Researcher: A glutamate sits midway along one helix of this site on DnrO, an alphaproteobacterial protein, and a 94-residue minibinder faces it.

Target: MTALALCLVLGQPALAAGPHAHEGPTATTRPQLDHGKKWPTDDVLRRGMNDISLAMRQSLGPIHSNVFTSARYEALAARIQAQVDDVVGNCKLPEQADQQLHLVLEQIIDGAARMKSGTGRDEGAIKIVRALAQYGEYFDHAGWQPLKH

Starting binder: GELERRRERLVGSFRDAVVERFRRLGLEEGARLVERAISEDVAAQLDALEEYFRAVADRSGSRRAWIALYYFLRAHRLFRFGMEELEEEERRRR

A model of the two together, with the target as the first chain:
Amino acid sequence: MTALALCLVLGQPALAAGPHAHEGPTATTRPQLDHGKKWPTDDVLRRGMNDISLAMRQSLGPIHSNVFTSARYEALAARIQAQVDDVVGNCKLPEQADQQLHLVLEQIIDGAARMKSGTGRDEGAIKIVRALAQYGEYFDHAGWQPLKH
Amino acid sequence: GELERRRERLVGSFRDAVVERFRRLGLEEGARLVERAISEDVAAQLDALEEYFRAVADRSGSRRAWIALYYFLRAHRLFRFGMEELEEEERRRR
Repeated sequence: MTALALCLVLGQPALAAGPHAHEGPTATTRPQLDHGKKWPTDDVLRRGMNDISLAMRQSLGPIHSNVFTSARYEALAARIQAQVDDVVGNCKLPEQADQQLHLVLEQIIDGAARMKSGTGRDEGAIKIVRALAQYGEYFDHAGWQPLKH
Repeated sequence: GELERRRERLVGSFRDAVVERFRRLGLEEGARLVERAISEDVAAQLDALEEYFRAVADRSGSRRAWIALYYFLRAHRLFRFGMEELEEEERRRR
């Protein structure tokens, strides 16, 4: 039912001039600010995102040097997945902030699943780095430091 | 054989990750949809269910619907990439 309906024109007609509200895109892939301001965070969210960022910071050098083993990718994916589960189950944000957070978390779990798979593990890591950059742009997290290559 | 057992484990892992969680969230209809999907053409059915659960979460806006979507997406990504790896290995063995 839903799958067949989706092959209908939810595709972009938006080549012409780059108008904004063509077809409602599927679930937005990019968060929005709260009227120009970053969304609030709580302690649970900040701790979880700090651990994910630390895990990536510790791993990116070996990943870029192509010496990060498959076992290391699987362990990294498991660590990140556990933190996202904890955030989802325990953070307490206002409803709109929570909805915006899920857009970021979706990208992180996609990247973690890719890192755990046998193909494209480095692409999974890159997706997580991008998702963490989005988190810092849209969420008010004191002390947040962007990852560097 | 070995590849068939791995495929069965991937399906089983997906079921275990989603169905019981949906039932604990009180989402019995969602759990039944997932069970039906995994008994048929799993890959195509799960793509369709992802779109469905996303639409439900978007329309309702409820935390419960978003948590359900999260657990579905988490399990679905692991399943999809696990199947991709298995299919690639099958091609190599031919």

How do they meet?

Modeller: That glutamate is the target's E106. The binder lays helix 4 along the site, while helix 3 reaches in beside it. Every structure and effect here is computed, and none is confirmed by experiment.

Researcher: The first round is R54F, in binder helix 3, where the arginine forms a salt bridge with target E106. How does predicted affinity change?

Modeller: It falls sharply. F54 only grazes target H22 and L103, and the pose shifts. A nonpolar ring cannot pair with a carboxylate, which probably explains the loss.

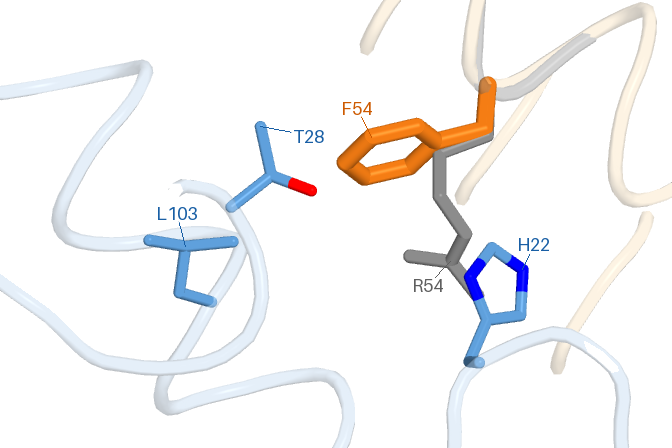
R54F near target H22, T28 and L103, with the old binder overlaid on the new pose (old side chain gray, new orange, target blue). These views use one predicted model apiece and draw its polar contacts as dashes; the text follows the consensus of the predictions, so the two can differ.

Researcher: Binder F81, in helix 4, rests on target A113, R114 and S117. Is binding gained or reduced with F81Y?

Modeller: Gained, in the prediction, so this becomes the baseline. Y81 keeps those contacts and hydrogen-bonds to target D110 as the pose adjusts. The hydroxyl likely adds a polar link without sacrificing the ring's packing.

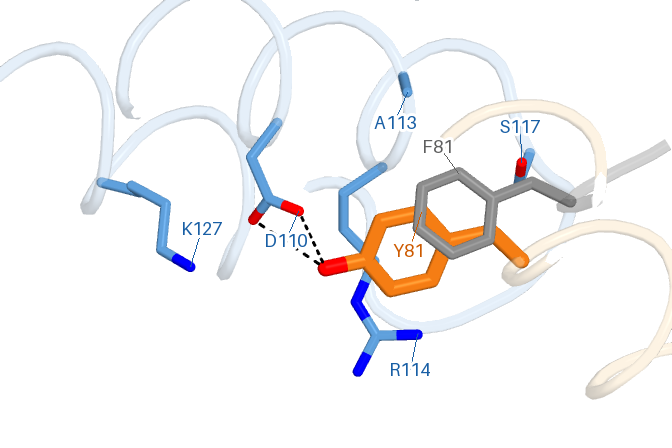
F81Y beside target D110, A113, R114 and S117.

Researcher: Binder L49 and E51, in helix 3, have no steady target contact. Does L49I with E51N compromise binding?

Modeller: Yes, predicted binding is weaker, so the baseline stays. I49 meets target L6, while N51 finds no partner. The contacts don't explain the decline.

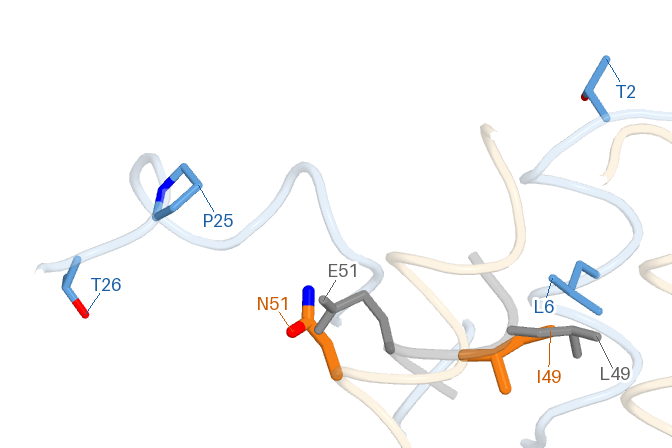
L49I and E51N near target T2, L6, P25 and T26.

Researcher: In binder helix 4, R77 forms salt bridges with target E106 and D110, and E85 hydrogen-bonds to the backbone of target G118. Would R77M with E85H make the binder better?

Modeller: Probably not; it looks about the same, and neither is kept. M77 lies against target I109 and D110, while H85 touches S117 and G118 and hydrogen-bonds to T119. New contacts may offset the lost salt bridges.

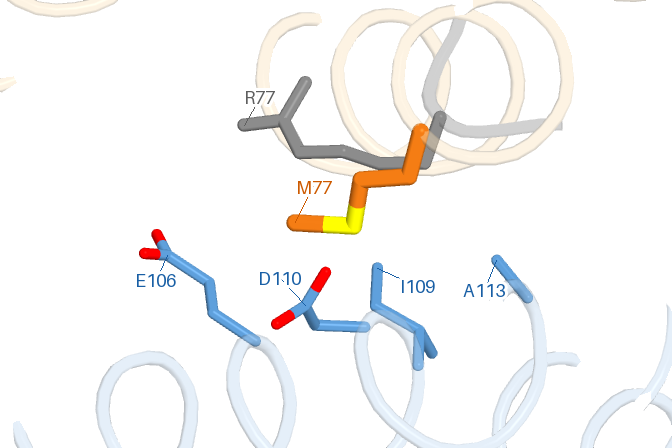
R77M beside target E106, I109, D110 and A113.

Researcher: Further along that helix, binder L78 leans on target A113 and K116, and E85 still holds G118. Judge L78K with E85I: does binding drop?

Modeller: Yes, predicted binding drops steeply, with no reliable pose, so both are discarded. Lysine may be repelled by K116, and an isoleucine side chain cannot hydrogen-bond. Either could be responsible.

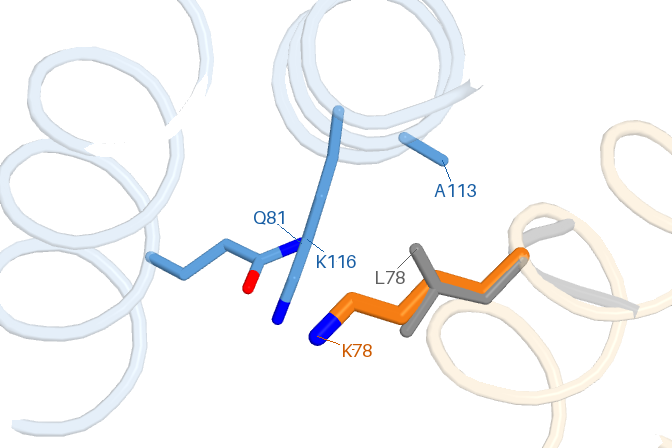
L78K, overlaid on the earlier pose, near target Q81, A113 and K116.

Researcher: Binder Y81 bonds to target D110 and covers A113, R114 and S117. Describe the change in predicted affinity with Y81Q.

Modeller: It plunges, and the binder cannot be placed with confidence. Y81 stays. Glutamine can hydrogen-bond but lacks the broad face of phenylalanine or tyrosine, suggesting that the ring matters most.

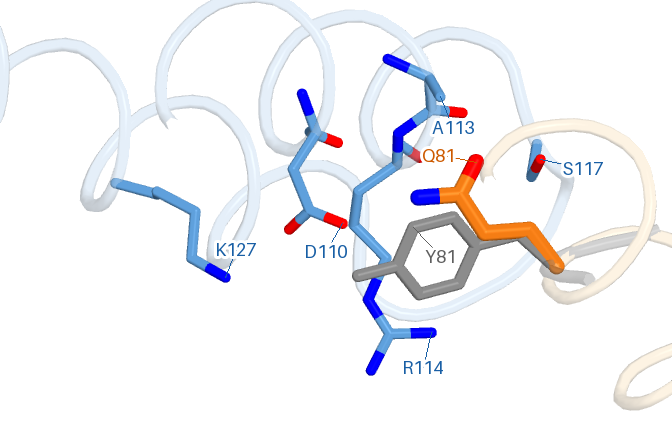
Y81Q, overlaid on the earlier pose, beside target D110, A113, R114 and S117.

Researcher: Binder Q45, in helix 3, brushes target T2, and I67, in helix 4, brushes target V88. Is binding gained or reduced with Q45L and I67M?

Modeller: Greatly reduced, as modelled, and the pair is dropped. L45 has no lasting contact, M67 settles against V88, and the pose moves. Those contacts offer no clear reason for so large a loss.

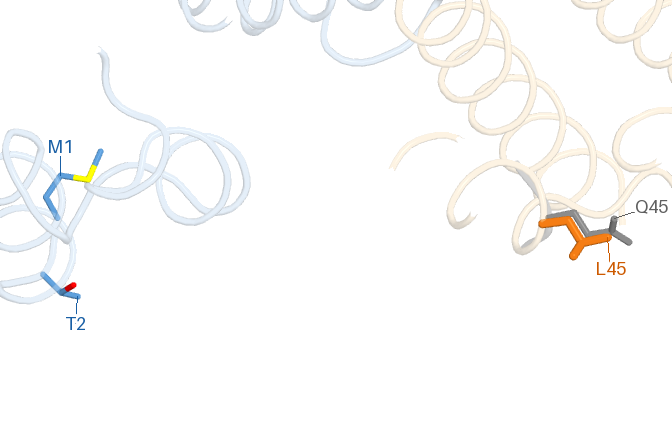
Q45L near target M1 and T2.

Researcher: Binder R77 still pairs with target E106 and D110, while nearby F79 has no steady target contact. Does R77M with F79Y compromise binding?

Modeller: No, it's a predicted improvement, and both enter the baseline. M77 again rests on target I109 and D110, and Y79 stays off the target. Binder G61 and W66 regain contact with target Q99, and I67 meets V88. Methionine plausibly suits the nonpolar I109, but neither substitution appears alone, so neither gets the credit.

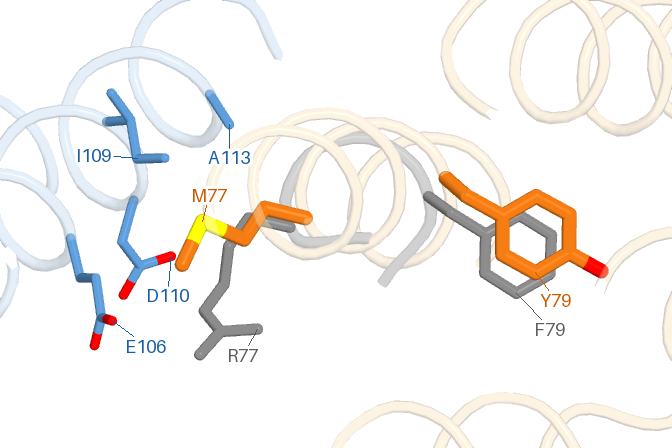
R77M and F79Y, with target E106, I109, D110 and A113.

Researcher: Binder E51 has no steady partner, and Y81 still spans target D110 to S117. Would E51A with Y81R make the binder better?

Modeller: Probably not; it looks far worse, with no trustworthy pose, and the baseline stands. Arginine removes the aromatic ring and brings positive charge near target R114. That fits the glutamine result, though E51A may contribute.

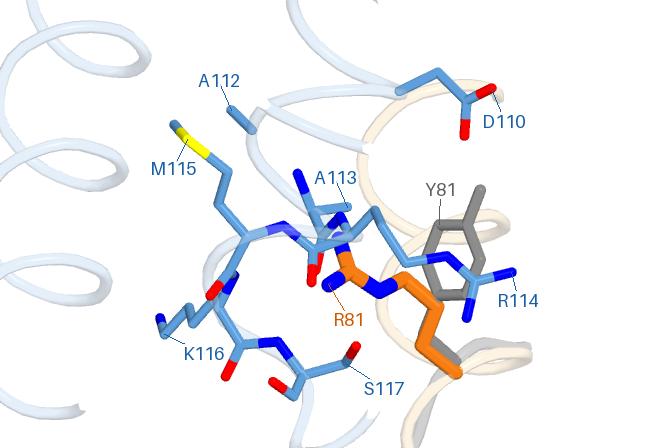
Y81R, overlaid on the earlier pose, near target D110, A113, R114 and S117.

Researcher: Binder G30, in helix 2, makes no regular contact with the target. Judge G30H: does binding drop?

Modeller: No, predicted binding holds roughly steady, and G30 stays. The pose shifts, and binder R63 gains a salt bridge with target D98 while I67 leaves V88. H30 itself is probably too remote to contribute.

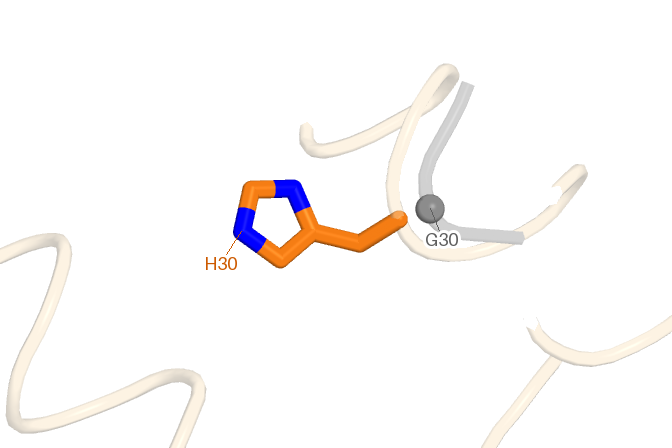
G30H, with no target residue close enough to draw.

Researcher: Binder R63, early in helix 4, hydrogen-bonds to the backbone of target V88 and C91. What does R63I do to predicted affinity?

Modeller: It falls heavily, leaving no dependable pose, so R63 stays. Arginine can reach backbone carbonyls where the target helix ends. Isoleucine is short and nonpolar, so an anchor is probably lost.

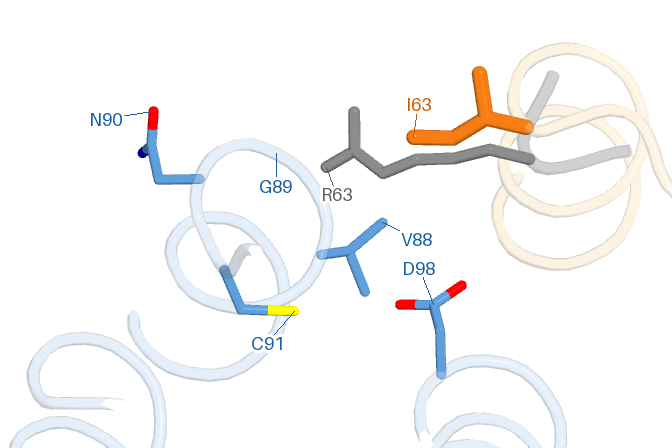
R63I, overlaid on the earlier pose, near target V88, G89, C91 and D98.

Researcher: Binder G12, in helix 1, sits clear of the target. Is binding gained or reduced with G12A?

Modeller: Neither; the prediction is essentially unchanged, as is the baseline. Alanine generally suits helices better than glycine, but A12 adds nothing to the interface.

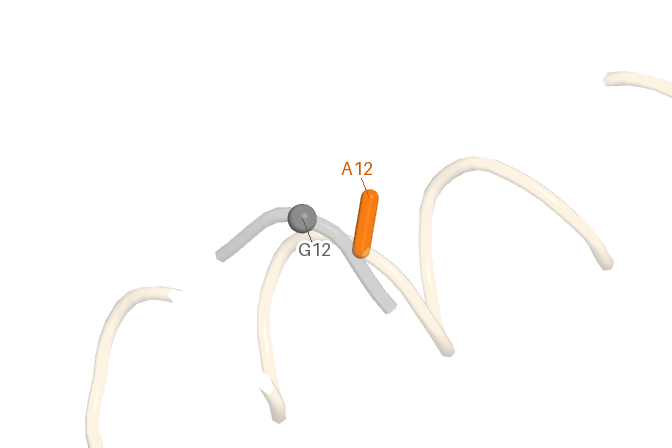
G12A, with no target residue within drawing range.

Researcher: Binder A48, in helix 3, lightly touches target L6. Does A48P compromise binding?

Modeller: No, predicted binding improves, and P48 joins the baseline. It has no steady target contact, but the pose shifts: binder Y70 settles against target D85 and loses its hydrogen bond to Q81. Proline may bend helix 3 and reseat the binder, though the contacts don't establish that.

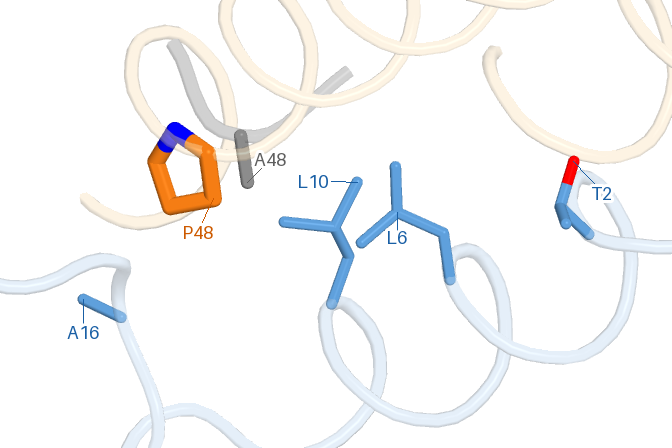
A48P near target T2, L6, L10 and A16.

Researcher: Binder L73, in helix 4, lies against target E106. Would L73A make the binder better?

Modeller: Probably not; it looks worse, so L73 remains. A73 no longer reaches the target, the pose moves, and binder G61 loses its backbone hydrogen bond to target Q99. Leucine likely fills space beside the glutamate's carbon chain.

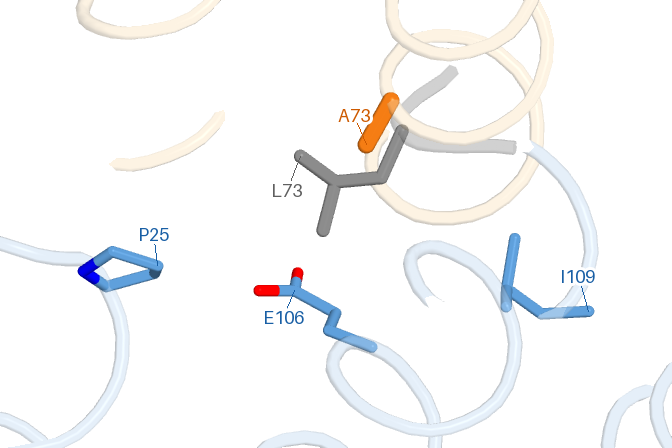
L73A near target P25, E106 and I109.

Researcher: In binder helix 3, Y52 has no steady target contact and R54 pairs with target E106. Judge Y52F with R54Y: does binding drop?

Modeller: Yes, predicted binding drops, and neither is kept. F52 stays off the target, while Y54 touches and hydrogen-bonds to E106. The pose shifts, breaking the same G61 bond. A neutral hydroxyl may only partly replace the salt bridge, consistent with the larger loss from R54F, but Y52F clouds the comparison.

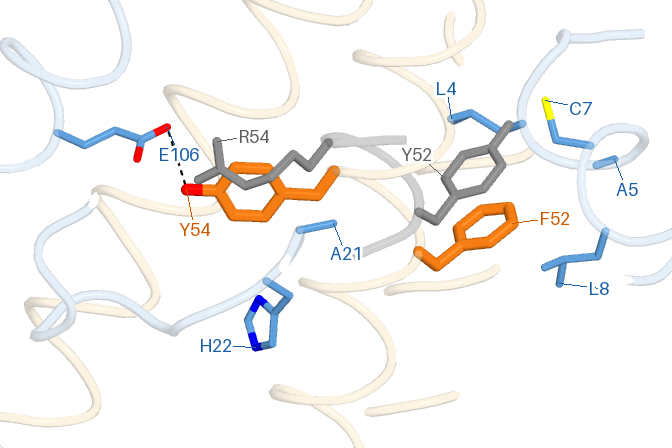
Y52F and R54Y, with target residues including A21, H22 and E106.

Researcher: Which design comes out best overall?

Modeller: The one carrying A48P, R77M, F79Y and F81Y. Its modelled interface is confident, and it is predicted to bind far better than the start.

Final binder: GELERRRERLVGSFRDAVVERFRRLGLEEGARLVERAISEDVAAQLDPLEEYFRAVADRSGSRRAWIALYYFLRAHMLYRYGMEELEEEERRRR

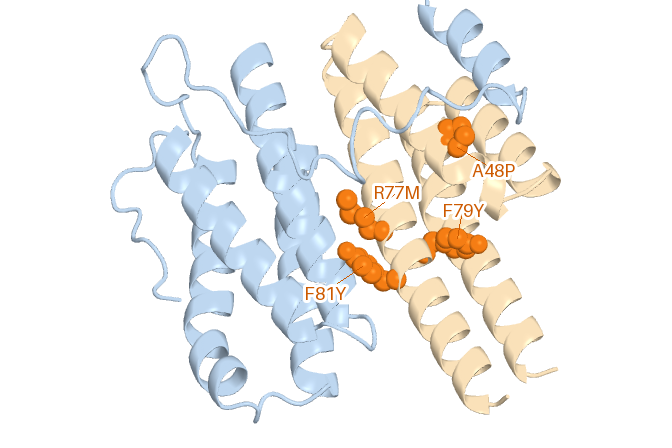
The final complex, target pale blue and binder pale orange, with side chains changed from the start as orange spheres.

Researcher: What does this target want from a binder?

Modeller: The predictions favor arginine at binder 54 for target E106, arginine at 63 for the backbone from V88 to C91, and an aromatic ring at 81 over A113 and R114, preferably tyrosine to reach D110. Between them, leucine at 73 packs against E106, and methionine at 77 suits I109, at least alongside Y79. Proline at 48 helps for uncertain reasons.

Binder W66 on target Q99, H102 and L103, Y70 on V84, D85, V88 and I109, and R74 paired with D85 also line the interface, though none is varied.

The predictions argue against neutral rings at 54, isoleucine at 63, a small residue at 73, losing the ring at 81, and combining lysine at 78 with isoleucine at 85.